# A nanobody against ribosomal protein uL18, replacement by replacement

An arginine on a helix near the end of the target chain sat in the middle of this site, with acidic residues to either side. The target was large ribosomal subunit protein uL18, and the binder was a 121-residue nanobody. Nothing was measured in a laboratory: the structures and every verdict on them were computed.

Target sequence: MKVDRKTATHRRHQRIRRKIAGTPEQPRLAVYRSNRHIYAQVIDDVHQRTLVAASTLEAPLRSGEEGTATCEAATAVGRLVAERAKEKGITAVVFDRGGKLYHGRVKAVADAAREAGLDF

Starting nanobody: QVQLVESGGGLVQPGGSLRLSCAASGITIRGRFVGWYRQAPGKQRELVARSSPSGILYYADSVKGRFTISRDNDKSTVYLQMNSLKPEDTAVYYCNIIYFDDDGINDLRSWGQGTQVTVSS

Predicted complex (target, then binder):
């Protein structure tokens, strides 16, 4: 089961990458997570540039009261990256969850970004 | 099979009001993002209003204060109350629901056929 699950995740991730590419008009909102931190980037794959980013490494999100790898922290990351995108005139994105299920922290980032007005 | 049917569009004078409805079948709207989009001739479809699963509401700047999105989860119906209508609001209005397949690979979006709103003097 471990080998099959990891293999399935790899195939699923590759399929998502083939269908998910960011453009200047609709950049890619990518979410990455580690054991300690949550990251979000809005990426123009045509020009290979990160347009905006947010993470729990940053002082605004690294508060002492909440952990940096929780759903609450993910919500804060999603809100912040969406606010930064809007400041740059980015209103629509394509979501890339990096082969992860739409669940938990990944879901929290996406939901918060949608609530903040990103169209995806 | 998910189906969305918009209604309530029509011809209205500037400053008038309309209430759009979107009946969903084949899916519950509880726990899902629901939204209204519009597409004017020669323009791209744009997000107008969105209601989150938790009740957080979003409005495009062009309609804020004039439009109100609401939902009735028990009736699987989404509404858009449009007040103080302007000629710029003329478009086909579409409702939309966002959901995910069981594997969580794709976000799936269902759209209706749209309802025409025309604001002219």

Numbering runs sequentially along each chain and follows no antibody scheme. The central arginine was target R114, flanked by D111 and E115. At the start, the nanobody's CDR1 lay against this helix, and CDR2 reached from it into the target's tail, G117 to F120. CDR3 spanned R114, the tail and a loop carrying target R97 and Y102, while framework Y37 hydrogen-bonded to target D119. Each variant was built on the running best, initially the starting design.

## 1. S52N and I56Y

Both replacements were in CDR2, where S52 hydrogen-bonded to target E115 and I56 rested against it. Together they were predicted to weaken binding greatly.

The complex could no longer be modelled with confidence. Two larger side chains may have crowded the glutamate, though either could have been responsible. The starting design was kept.

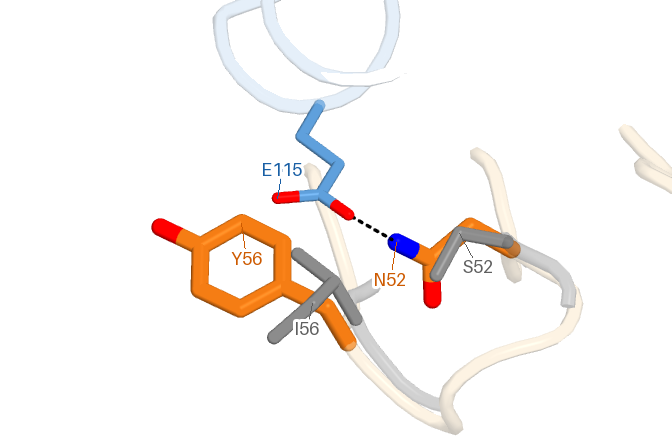
S52N and I56Y at target E115, with old side chains in gray, new ones in orange and target residues in blue. These views use one predicted model apiece and draw its polar contacts as dashes; the discussion ignores those that don't recur across predictions.

## 2. F100D and D107P

In CDR3, F100 lay against target Y102, and D107 formed a salt bridge with target R114. Introduced into this binder, the pair was a predicted improvement, and both were carried forward.

D100 only grazed Y102, but P107 now packed against it, and binder N106 gained a hydrogen bond to target R97. The salt bridge went, as did the hydrogen bonds from binder S52 to E115 and from the binder's G104 backbone to R97. Proline may have stiffened the loop while giving the tyrosine a nonpolar partner, but its contribution could not be separated from that of D100.

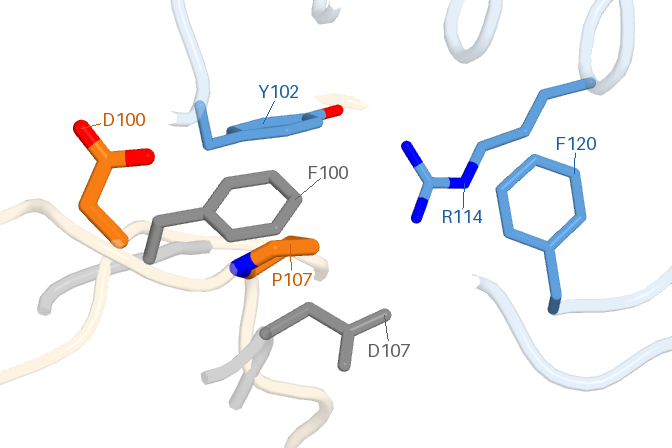
F100D and D107P with target Y102, R114 and F120.

## 3. Y58Q and R109E

Y58 in CDR2 covered target A116 and G117. R109 in CDR3 paired with target D119 and leaned on F120. This variant was predicted to perform far worse than the running best.

No reliable binding arrangement emerged. A glutamate facing D119 would turn attraction into repulsion, and glutamine lacks tyrosine's flat surface, so both replacements were plausible causes. Neither was kept.

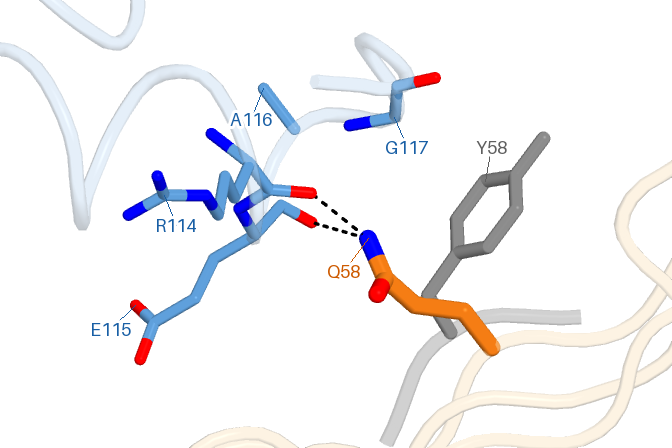
Y58Q beside the target stretch from R114 to G117.

## 4. I98D and P107L

These CDR3 residues both made packing contacts, I98 with target R114 and P107 with target Y102. The new form was computed to perform worse than the running best and was set aside.

D98 made a salt bridge with R114, and L107 still touched Y102. Binder R50 also paired with target D119, and binder R109 bonded to the target's F120 backbone. The contacts alone did not explain the decline. Confining an aspartate at the interface may have cost more than its salt bridge repaid, or the loop may have needed proline's rigidity.

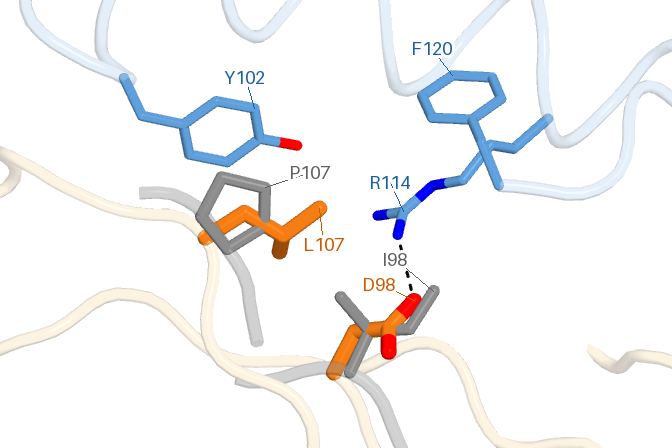
I98D and P107L among target Y102, R114 and F120.

## 5. N106Y

N106 in CDR3 lay against target R97 and hydrogen-bonded to it. The N106Y variant was predicted to bind the target less well, so asparagine stayed.

The tyrosine settled on target H13 and I16 instead, the nanobody shifted, and binder R50 lost its hydrogen bond to the target's F120 backbone. The ring's new contacts apparently did not make up for giving up R97 and disturbing the fit.

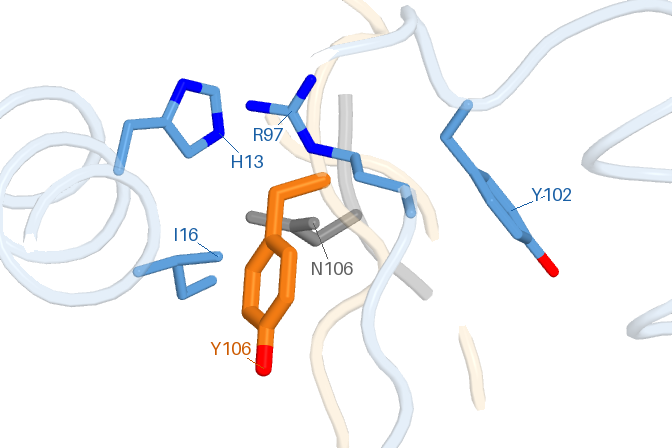
N106Y with target H13, I16, R97 and Y102.

## 6. N106V and R109D

This variant changed two polar contacts in CDR3, that of N106 with target R97 and that of R109 with target D119, next to F120. The replacements were predicted to weaken binding severely and were dropped.

The nanobody's placement became uncertain. Valine's side chain cannot hydrogen-bond, and D109 would face another aspartate. The result echoed variant 3, which also put an acid at 109, although neither changed that position alone.

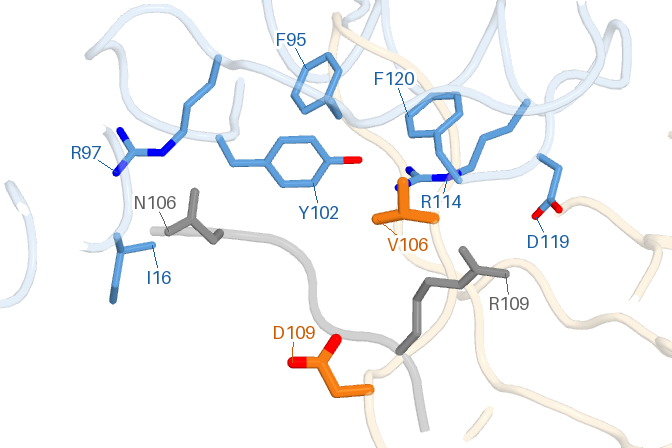
N106V and R109D laid onto the earlier design's pose, near target R97, D119 and F120.

## 7. R50Y and P107T

R50 in CDR2 packed against target R114, despite their shared charge, and hydrogen-bonded to the backbone of target L118 and F120. P107 in CDR3 rested on target Y102. In the prediction, this pair was a major setback for binding, and the running best stood.

There was no trustworthy complex to inspect. Tyrosine probably could not reproduce arginine's multiple hydrogen bonds to the tail, and threonine would have loosened the loop. Their shares of the loss remained unknown.

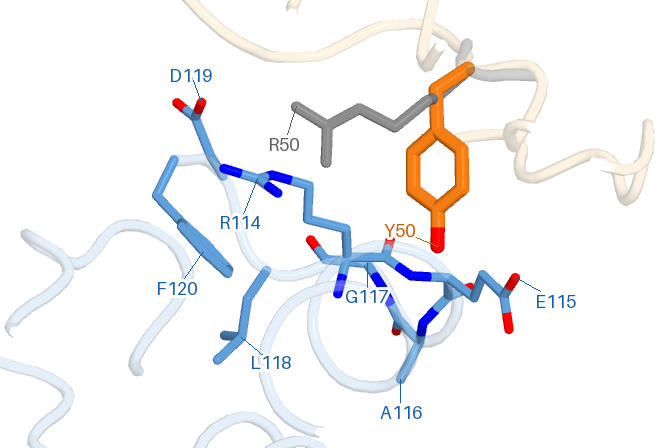
R50Y laid onto the earlier design's pose, against target residues R114 to F120.

## 8. S54R and Y58W

In CDR2, S54 only brushed target E115, while Y58 lay over target A116 and G117. This variant was predicted to perform better than the running best and took its place.

R54 formed a salt bridge with E115, although it also came near the positive target R79. W58 packed on G117, and binder S52 recovered its hydrogen bond to E115. Arginine has the reach that serine lacked, and a broad ring suits the backbone exposed at a glycine. Either or both may have supplied the gain.

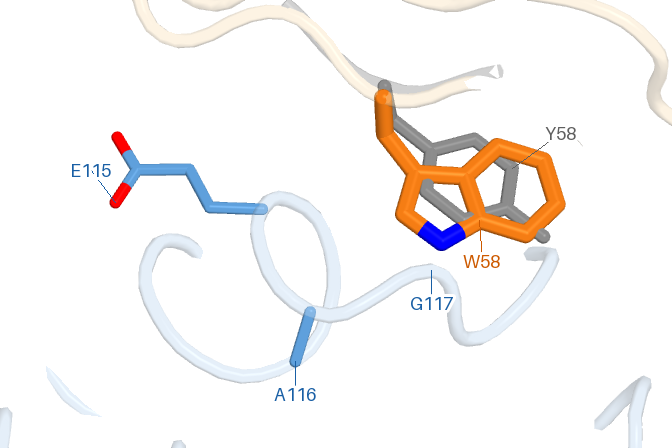
Y58W over target E115, A116 and G117.

## 9. R50N and I98T

R50 in CDR2 and I98 in CDR3 both pressed on target R114, with R50 also bonding to the backbone of the target's tail. The doubly replaced form was computed to perform worse than the running best and went no further.

N50 hydrogen-bonded to the R114 backbone instead, and T98 made only glancing contact with R114 and F120. Binder R109 gained a bond to the F120 backbone. The smaller side chains probably left R114 poorly covered, and relieving the closeness of two arginines did not appear to compensate.

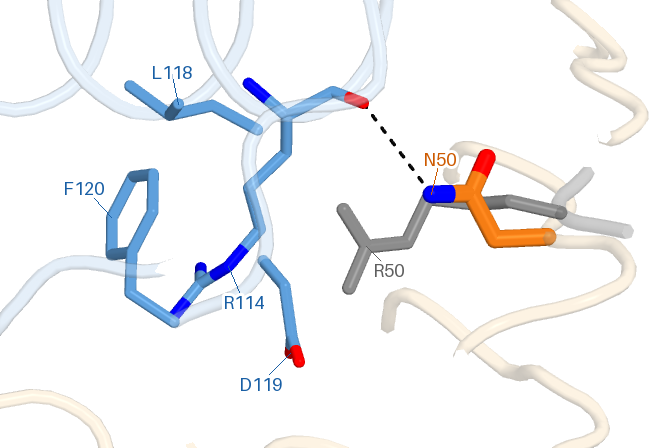
R50N with target R114, L118, D119 and F120.

## 10. F33R and I105Q

F33 in CDR1 lay across target D111, R114 and E115. I105 in CDR3 hydrogen-bonded to target R97 through its backbone. This variant was predicted to bind less well and was not adopted.

R33 paired with D111 but sat against the like-charged R114. Q105 hydrogen-bonded to R97, and binder D100 gained a salt bridge with target K107. Meanwhile, binder S52 and R54 lost their polar bonds to E115, and R50 lost its bond to the F120 backbone. The new bonds seem to have come at the expense of CDR2's fit.

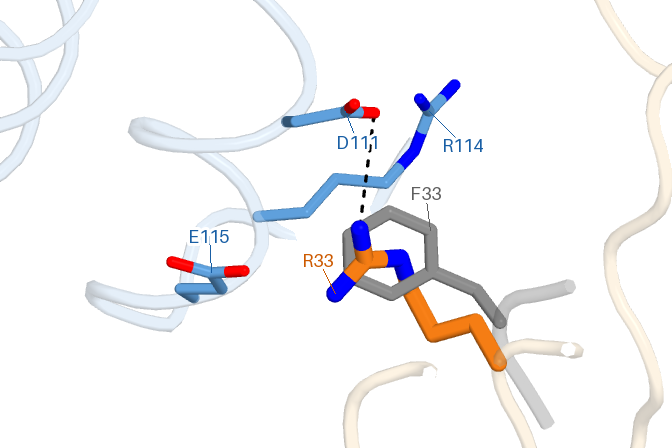
F33R against target D111, R114 and E115.

## 11. I105D

Here I105, with its backbone bond to target R97, was replaced alone. I105D was predicted to strengthen binding and joined the running best.

D105 formed a salt bridge with R97. Neither isoleucine nor the glutamine of variant 10 could complement the arginine's charge, so that pairing was the likely source of the gain.

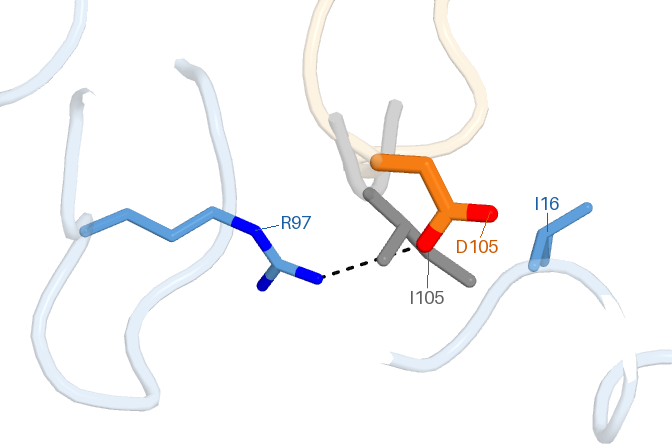
I105D beside target I16 and R97.

## 12. D100Q

D100 in CDR3 made only marginal contact with target Y102 and K107. Introduced into this binder, D100Q was a large predicted setback, and aspartate was retained.

The nanobody adopted a different orientation, in which Q100 had no consistent partner. The old contacts were too slight to explain this. Aspartate may have helped shape the altered loop or attracted K107 from a distance, although the starting design had docked with phenylalanine here.

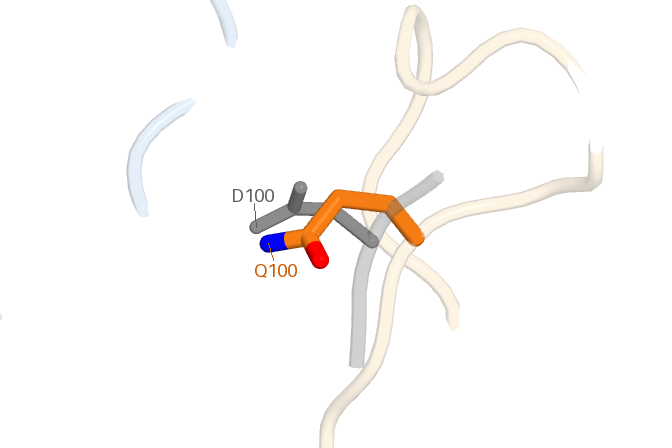
D100Q with the old binder laid onto the new pose and no target residue close enough to draw.

## 13. I56V

I56 in CDR2 rested on target E115. The I56V variant was predicted to perform on par with the running best, which kept its isoleucine.

Valine packed on the same glutamate, suggesting that isoleucine's extra carbon added little.

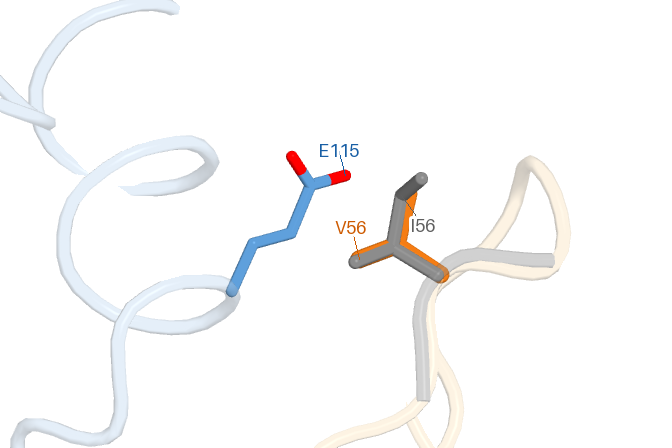
I56V next to target E115.

## 14. F33K

This time F33, the CDR1 ring spanning target D111, R114 and E115, changed by itself. The F33K form was computed to perform far worse than the running best and was discarded.

The prediction gave no dependable docking. Lysine might have looked suited to the two acids, but like arginine in variant 10, it would remove a flat packing surface and bring positive charge close to R114.

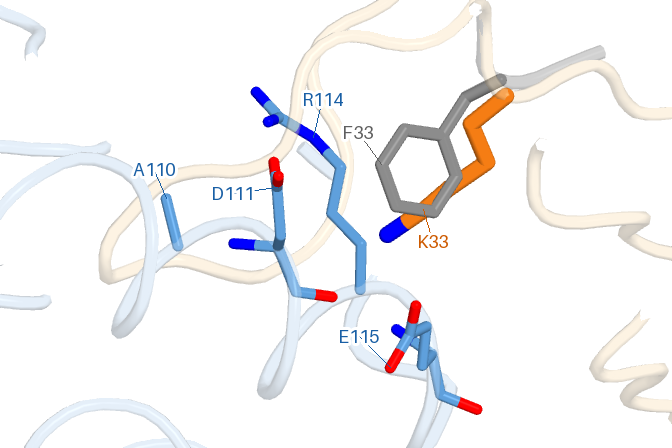
F33K laid onto the earlier design's pose, near target D111, R114 and E115.

## 15. G104W

G104 in CDR3 by now shared a backbone-to-backbone hydrogen bond with target Y102. The G104W variant was predicted to bind far less well, and glycine remained.

No convincing complex was obtained. Such a close backbone approach probably left no room for tryptophan, or required a conformation that glycine adopts more easily.

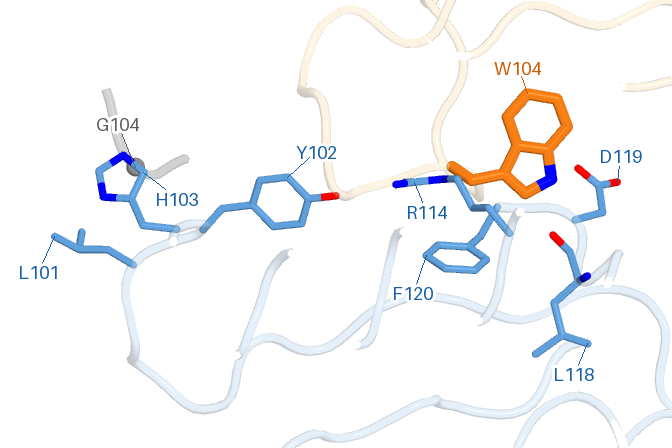
G104W laid onto the earlier design's pose, with target L101, Y102, H103 and R114.

## What this target wants from a binder

The best design overall was variant 11, carrying S54R, Y58W, F100D, I105D and D107P. Its interface was modelled with confidence, and it was predicted to bind far better than the starting nanobody.

Final nanobody: QVQLVESGGGLVQPGGSLRLSCAASGITIRGRFVGWYRQAPGKQRELVARSSPRGILWYADSVKGRFTISRDNDKSTVYLQMNSLKPEDTAVYYCNIIYDDDDGDNPLRSWGQGTQVTVSS

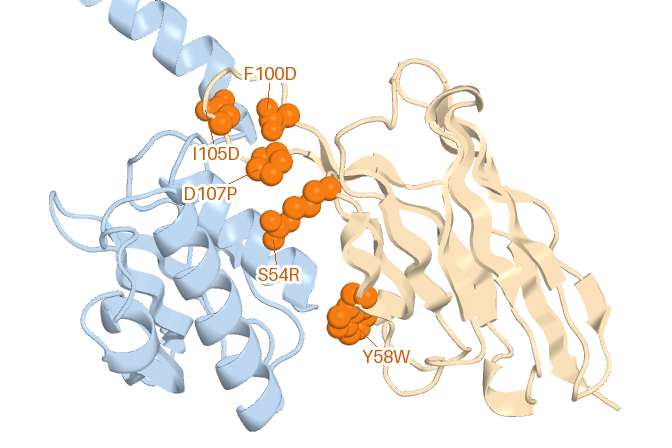
The final complex, with the target in pale blue, the binder in pale orange and side chains that differ from the start as orange spheres.

On the target helix, the predictions favored covering R114 with an aromatic ring at binder position 33, isoleucine at 98 and the long arginine at 50, which also bonded to the tail's backbone. Target E115 was well served by binder S52 and R54, with either isoleucine or valine at 56. Along the tail, the favored design placed W58 over target A116 and G117, and Y37 and R109 against target D119.

At the target's R97 and Y102 loop, the predictions favored an acid at binder 105, asparagine at 106, glycine at 104 and proline at 107, with aspartate rather than glutamine at 100. The evidence was firmest for positions 33, 100, 104, 105 and 106, where single replacements changed the outcome. The other preferences rested mainly on paired replacements or modelled contacts.

The predictions argued against positive charge at binder 33, large rings at 104 or 106 and, less directly, acids at 109 or small polar residues at 50 and 98. New salt bridges accompanied predicted gains at the edges of the site, at target R97 and E115, but not where they replaced packing around R114.